Researcher: The target is bacterial ribonuclease HII, with this sequence: MLIAGIDEAGRGPLAGPVVAAAVVFNDGYYNPQIRDSKQLSAKKREELAQVVKQAAVAWSIVAVGPRRIDRMNIRQATKLAMSLALRRVKADFVLIDGDMLIDTALPQRNVVKGDSLHVEISAASILAKVHRDQLMRVLDSKYPGYGLAKHAGYPTKSHRDAISKLGPSCIHRRTFAGVKEYC

The starting design is a 90-residue minibinder: MSKEEEIELLEKYLKRMGLSKSPLLQALIKALKGEGEEELKEEYKKYAEKKENLPPEILAAIDVFAEIFEDVEEVIKELKEAYKEAKEES

Computed backbone of the complex, before any changes:
Amino acid sequence: MLIAGIDEAGRGPLAGPVVAAAVVFNDGYYNPQIRDSKQLSAKKREELAQVVKQAAVAWSIVAVGPRRIDRMNIRQATKLAMSLALRRVKADFVLIDGDMLIDTALPQRNVVKGDSLHVEISAASILAKVHRDQLMRVLDSKYPGYGLAKHAGYPTKSHRDAISKLGPSCIHRRTFAGVKEYC
Amino acid sequence: MSKEEEIELLEKYLKRMGLSKSPLLQALIKALKGEGEEELKEEYKKYAEKKENLPPEILAAIDVFAEIFEDVEEVIKELKEAYKEAKEES
């Protein structure tokens, strides 16, 4: 039985994509370091992402960009990213972090705080966050002055102040509160 | 942002992800610059002939840039379609 764990990163930020990941392990896979990953440094999380990619039977990462988030809203964009990530792996059952279900013919179950309960979801959480954080660091070099490398696009005071001074960039989510006021 | 600036961001992203030496992604960069279309075709032909899926890290990288940068989006969509056709024909 192949179980896919799914999680996303980046629903709350004012800029950049939402990212979803799917991870499948062999039955009985066990790695307690993955389940307790929340308090890890960025460097350690990146190391765990490589462990996940090497140990997984299959994995995927999918991004949905700010333009599409603005067209369909963040909830639907997140469901789309999760659905696309699932389509790239072979699985018999799906475990999804949180309170959301996706459109799939596969049996599925949402699991509140699932990244603390299921290694597949914990691994997906690591892949999504590491991938998104690395992308936001690259985007920081092109859109300097917003602090994207530090806050990954989240609505910190410094990010909101930068938006008020510089206006939103083309990677800002123009329909989000804190951004739309300057559009 | 100019197309050249977007390509520079893609190259920086690939370096950060450890993918700078991927022959497929290097051929993609050349194709985005208007060069090396034959080299790109040869690289994904290798996967189609072996009936192999594209590596997931390559798909993730392609996907991210197609979703964020309009100037590269169309080339990336064409690559995905060409790969799908090659896989189905093999």

Modeller: All structures and binding effects discussed here are computed, not measured.

Researcher: Would R16K/A60R be considered an affinity-maturing change?

Modeller: No, it is predicted to erode affinity severely. In the starting design, binder R16 in helix 1 lies against the like-charged target R137, and A60 in helix 4 rests on target I61. The mutant has no reliable pose, so its contacts are unknown and neither mutation can be singled out. The starting design remains the running best.

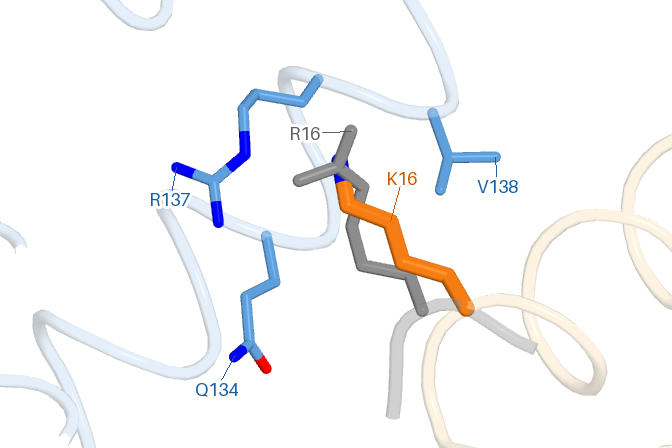
R16K beside target Q134, R137 and V138, with the old side chain gray, the new one orange and target residues blue. Only one of the repeated predictions is pictured each time, with dashes for its possible hydrogen bonds; the text follows the consensus of the predictions, so the two can differ.

Researcher: After M17F, how well does this binder bind?

Modeller: Probably about as well as before. Binder M17, in helix 1, touches target Q134, and the phenylalanine ring also reaches H131 and L135. However, binder Y13 loses target V138, and binder E70 loses its salt bridge to target R67. The gains and losses may cancel, and M17 stays.

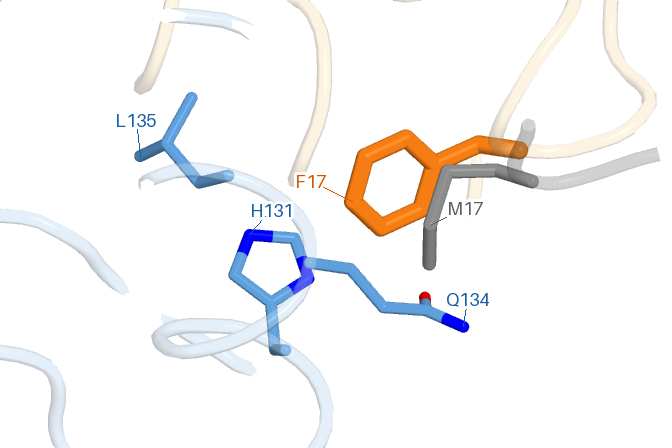
M17F with target H131, Q134 and L135.

Researcher: Up, down, or flat: binding after E67D?

Modeller: Down, by prediction. From helix 4, binder E67 touches target V64, hydrogen-bonds to the G65 backbone and forms a salt bridge with R68. Aspartate trades these for contact with target G65 and a backbone hydrogen bond to R67, while binder I68 and F69 lose target L139. The charge is unchanged, so glutamate's extra reach seems to matter.

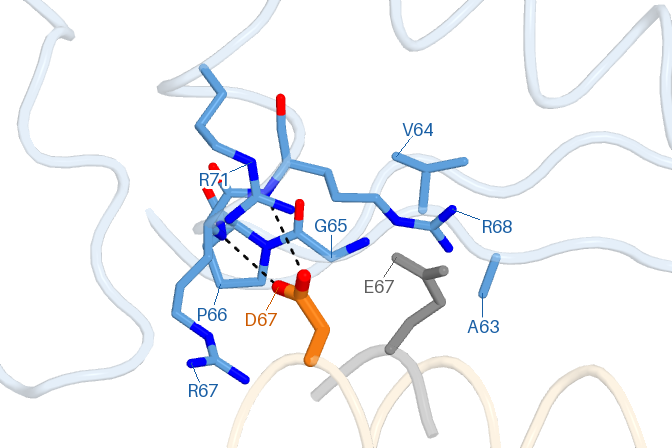
E67D with target V64, G65, R67 and R68.

Researcher: Would M1E/A86L be considered an affinity-maturing change?

Modeller: Yes, it is predicted to mature affinity, and it becomes the running best. At the binder's N-terminus, M1 lies against target K142. Glutamate keeps that contact, reaches C170 and hydrogen-bonds to Y143, and an acid plausibly suits the nearby lysine. Binder position 86, in helix 5, has no lasting target contact with either residue. Leucine could still help the fold, so the credit cannot be divided.

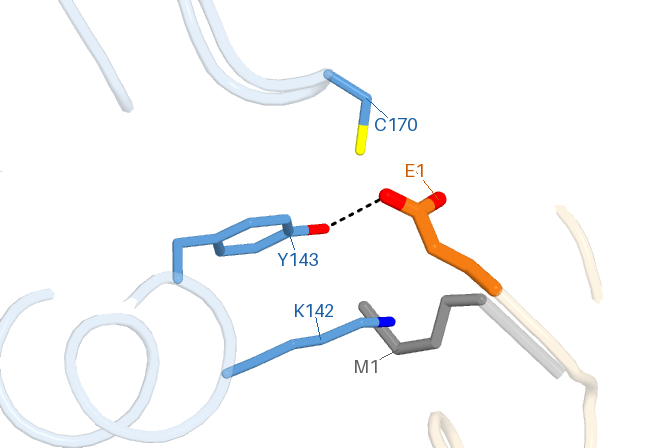
M1E with target K142, Y143 and C170.

Researcher: After D63G/E67D, how well does this binder bind?

Modeller: Probably far less well than before, and no dependable pose emerges. Binder D63 and E67 form salt bridges from helix 4 to target R88 and R68, respectively. Glycine removes one acid and tends to loosen helices, while aspartate shortens the other. E67D was already unfavorable alone, and D63G may compound the damage.

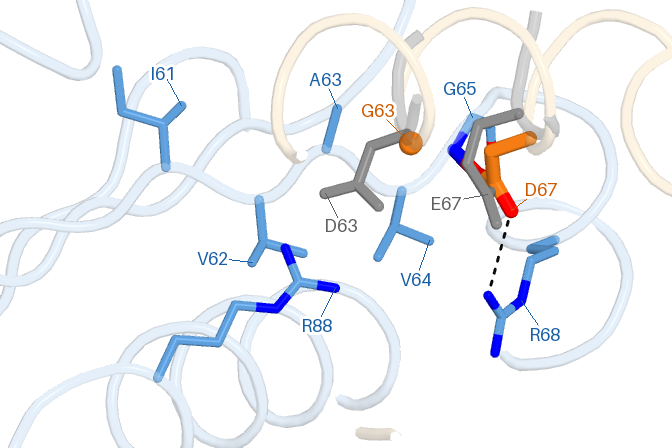
D63G/E67D with target V64, G65, R68 and R88.

Researcher: Up, down, or flat: binding after A60R by itself?

Modeller: Sharply down in the prediction, with no credible pose. Binder A60 places just a methyl group against I61, on a target strand. A long, charged arginine probably cannot fit there. This mutation could account for the R16K/A60R result, which leaves the effect of R16K unknown.

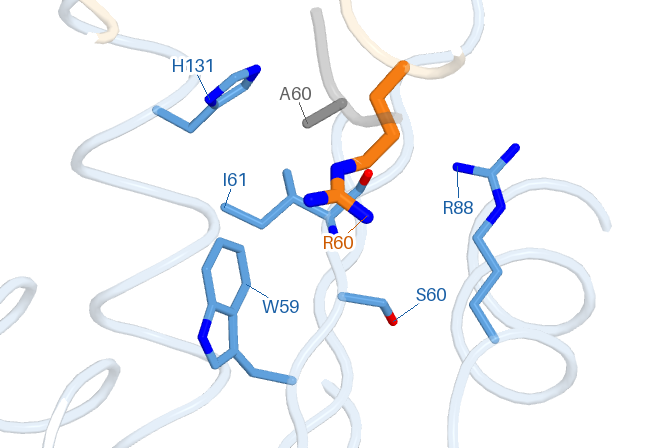
A60R with target W59, I61, R88 and H131.

Researcher: Would L9E be considered an affinity-maturing change?

Modeller: No, predicted affinity erodes badly, and the binder finds no convincing placement. Binder L9, in helix 1, nestles against V138 and K142 on a target helix. An acid might seem a good partner for that lysine, but it likely sacrifices a hydrophobic fit and puts charge against the valine.

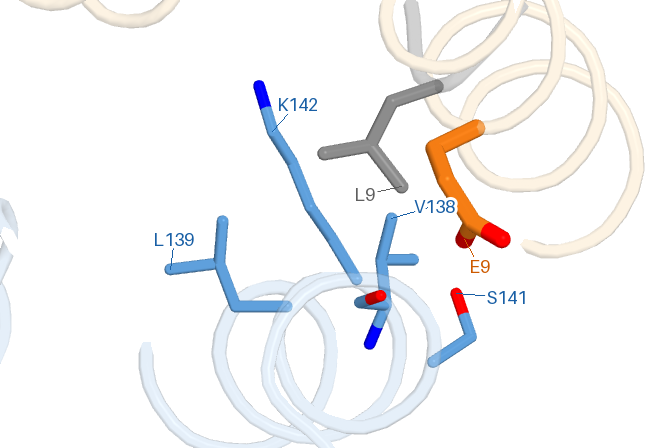
L9E laid onto the earlier design's pose, with target V138, L139, S141 and K142.

Researcher: After L9W/I68W, how well does this binder bind?

Modeller: Probably much less well than before. Binder W9 keeps target K142 but swaps V138 for S141. In helix 4, binder I68 touches target P17, L135 and L139, whereas W68 gives up P17 and reaches K142. Binder E1 loses target K142 and Y143, and binder K12 loses its hydrogen bond to target S141. The large rings may crowd the interface, though their effects cannot be separated.

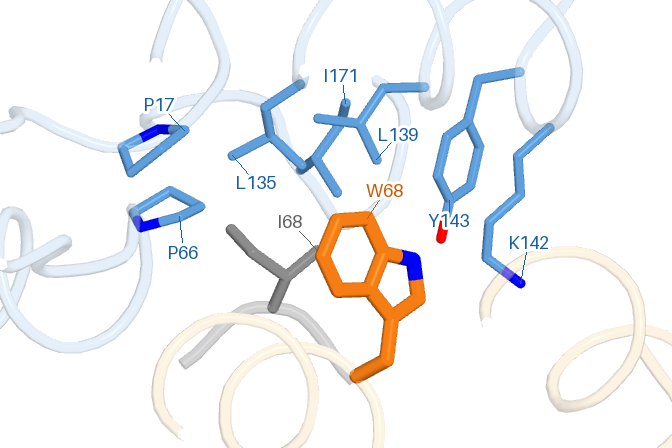
I68W with target P17, L135, L139 and K142.

Researcher: Up, down, or flat: binding after L59Y?

Modeller: Down, according to the model. Binder L59 in helix 4 leans on target R88, and tyrosine does the same. Next door, however, binder A60 loses target I61. The larger ring may nudge this end of the helix away without gaining a new partner.

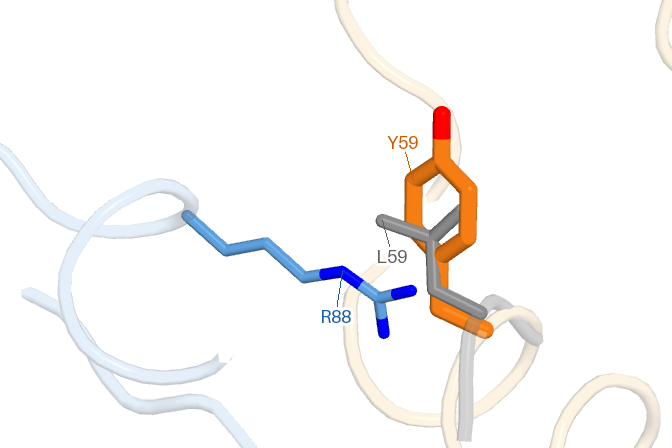
L59Y with target R88.

Researcher: Would E6Q be considered an affinity-maturing change?

Modeller: No, it is expected to erode affinity. Binder E6 in helix 1 only grazes target K142. Glutamine makes no persistent contact, and binder F69 loses target L139. Removing negative charge near the lysine may weaken attraction, but so faint a contact does not fully explain the result.

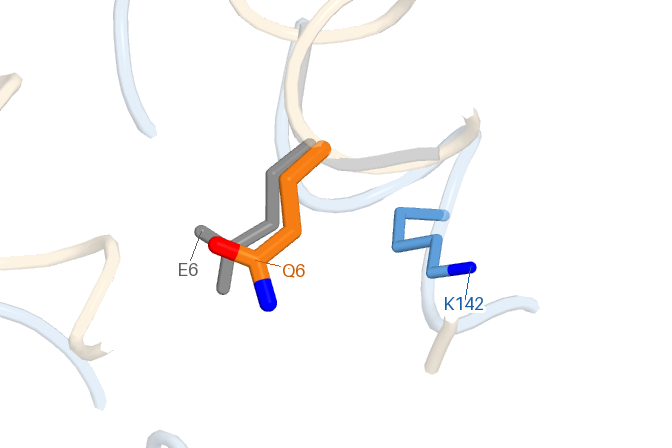
E6Q with target K142.

Researcher: After A60D, how well does this binder bind?

Modeller: Probably far less well than before, with no trustworthy pose. Aspartate replaces the binder methyl group that meets target I61. Since both charges fare badly here, the likely requirement is a small, nonpolar side chain.

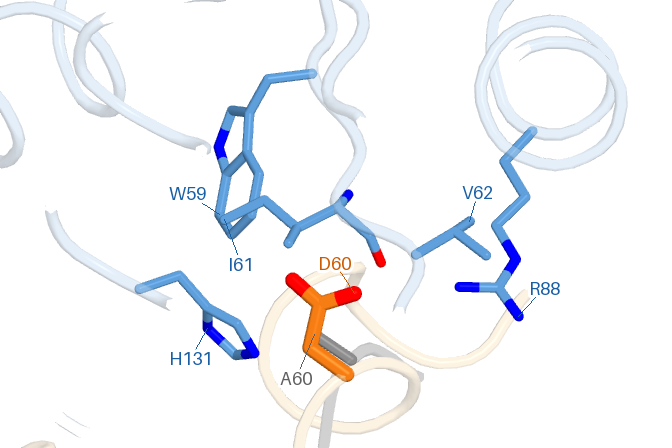
A60D laid onto the earlier design's pose, with target W59, I61 and R88.

Researcher: Up, down, or flat: binding after I68L?

Modeller: Up in the prediction, so I68L joins M1E/A86L in the running best. Like isoleucine, binder L68 contacts target L135 and L139, but it exchanges P17 for P66 and adds a backbone hydrogen bond to R67. Binder Y13 also gains target H131, including a hydrogen bond, and Q134. Moving the side chain's branch outward may let both binder helices settle better at the same bulk.

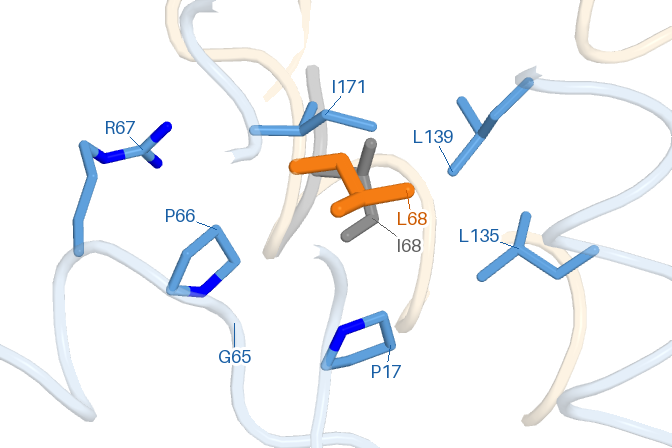
I68L with target P17, P66, R67, L135 and L139.

Researcher: Would L59K/E70R be considered an affinity-maturing change?

Modeller: No, the model has it eroding affinity heavily. Binder L59 now only brushes target R88, and lysine lies closer against it. In helix 5, binder E70 forms a salt bridge with target R67, which R70 hardly reaches. Binder Y13 also loses target H131 and Q134. Each mutation puts positive charge near a target arginine, so repulsion at either site is plausible.

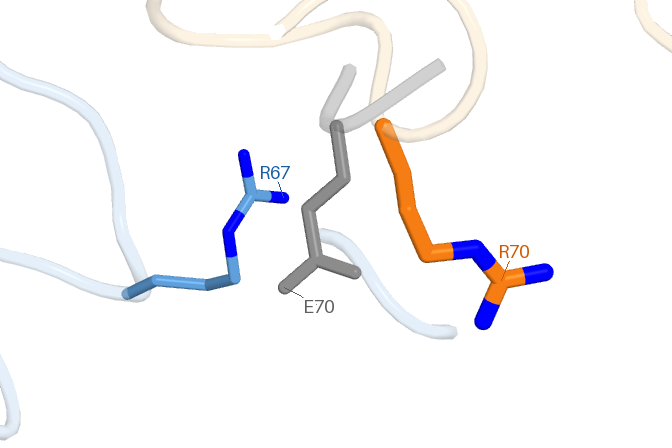
E70R with target R67.

Researcher: After V64T, how well does this binder bind?

Modeller: Probably better than before, and V64T is carried into the running best. Binder V64 in helix 4 sits against target A63 and L135. Threonine has nearly the same shape and keeps those contacts, while adding a hydrogen bond to H131. Binder E67 also gains a backbone hydrogen bond to target R67. The hydroxyl appears to supply a polar partner without spoiling the fit.

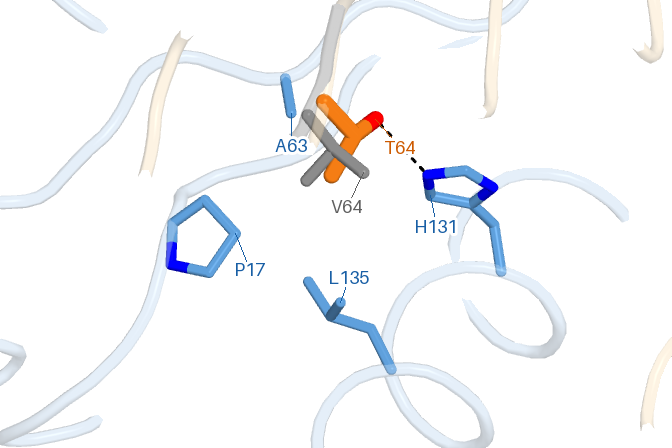
V64T with target A63, H131 and L135.

Researcher: Up, down, or flat: binding after E1L/E70F?

Modeller: Steeply down, as modelled. In the running best, binder E1 and E70 form salt bridges to target K142 and R67. The replacements still touch those residues, and F70 reaches target C170, but both bridges vanish. So does the one from binder E5 to target K142, while binder K12 and Y13 lose target V138 and Q134, respectively. Nonpolar contact seems a poor substitute for charge pairing, though neither mutation is isolated.

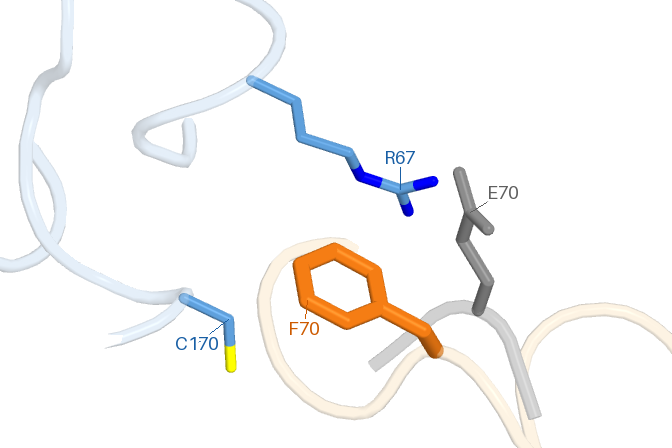
E70F with target R67 and C170.

Researcher: Would T64D be considered an affinity-maturing change?

Modeller: No, computed affinity erodes. Binder D64 retains the hydrogen bond to target H131 and contact with L135, but loses A63. Helix 1 rearranges its contacts: binder E6 replaces E5 at target K142, M17 gains target L135, K12 moves from target V138 toward S141, and Y13 loses its hydrogen bond to target H131. This partly hydrophobic spot seems to prefer a neutral, branched residue to a charge.

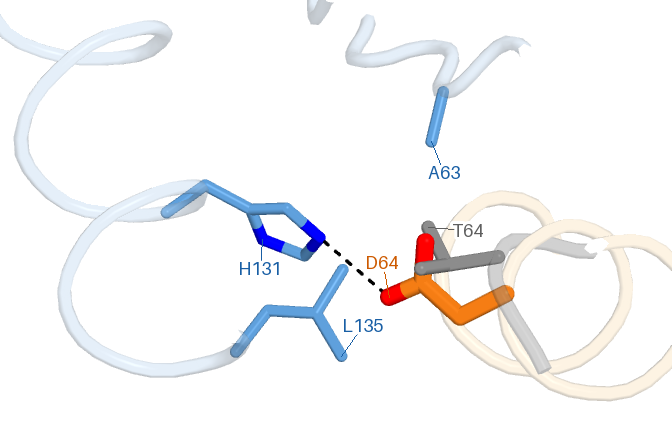
T64D with target A63, H131 and L135.

Researcher: After L68F, how well does this binder bind?

Modeller: Probably much less well than before. Binder F68 keeps target P17, L135 and L139 and spreads to G16, G65, P66 and I171, but the backbone hydrogen bond to R67 disappears. Binder E67 gains contact with target G65, while binder E5, K12 and F65 lose target K142, V138 and L135, respectively. The ring may wedge the partners apart, so touching more residues need not mean fitting better.

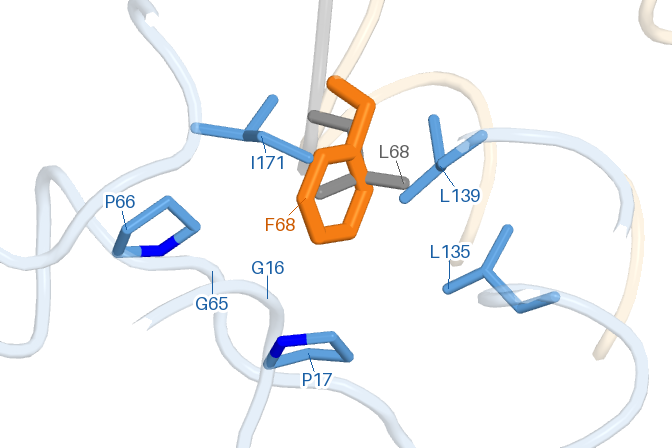
L68F with target G16, P17, P66, L135, L139 and I171.

Researcher: Up, down, or flat: binding after L9P/E67N?

Modeller: Far down, by prediction. Binder P9 keeps target K142 but loses V138, and proline may distort helix 1. Binder N67 touches target A63 and V64 and hydrogen-bonds to the A63 backbone, giving up the R68 salt bridge and the bonds to G65 and R67. Binder Y13 and R16 also lose target Q134, and A60 loses target I61. Either mutation could be responsible.

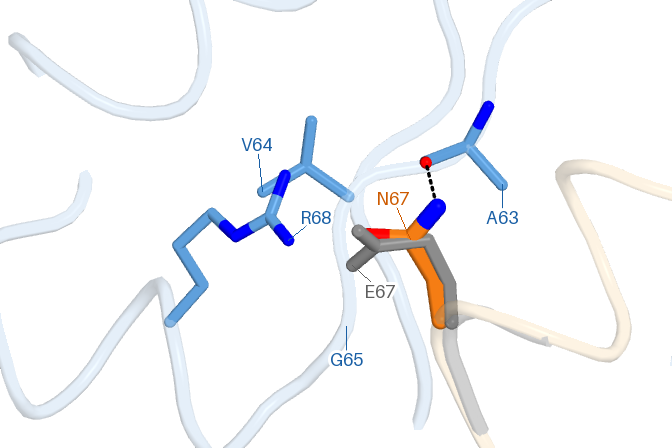
E67N with target A63, V64, G65 and R68.

Researcher: Which design comes out best overall?

Modeller: The one carrying M1E/V64T/I68L/A86L, which is predicted to bind far better than the start, with a confidently modelled interface. Its sequence is: ESKEEEIELLEKYLKRMGLSKSPLLQALIKALKGEGEEELKEEYKKYAEKKENLPPEILAAIDTFAELFEDVEEVIKELKEAYKELKEES

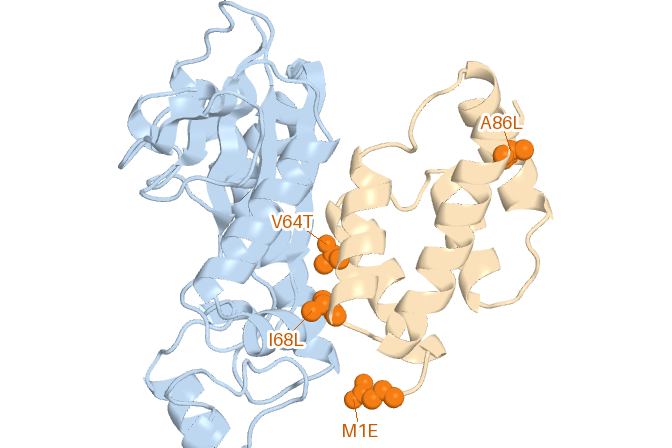
The final complex, with the target pale blue, the binder pale orange and side chains that differ from the start as orange spheres.

Researcher: What does this target want from a binder?

Modeller: The predictions favor a close-fitting hydrophobic center presented by binder helices 1 and 4. That means leucine at 9 against target V138, leucine at 68 against target L135 and L139, and a small alanine at 60 against target I61. At binder position 64, threonine combines a compact shape with a hydrogen bond to target H131, which binder Y13 also engages.

Around that center, they favor acids facing the target's basic residues: binder E1, E5 and E6 near K142, D63 at R88, the long E67 at R68, and E70 at R67. The evidence for positions 1, 63 and 70 comes from paired mutations and is less certain, and that for E5 from contacts alone.

They disfavor charge at binder positions 9, 60 and 64, aromatic bulk at 68, tyrosine at 59, and shortening or removing the surrounding acids. Extra contacts appear worthwhile only when the rest of the interface stays seated.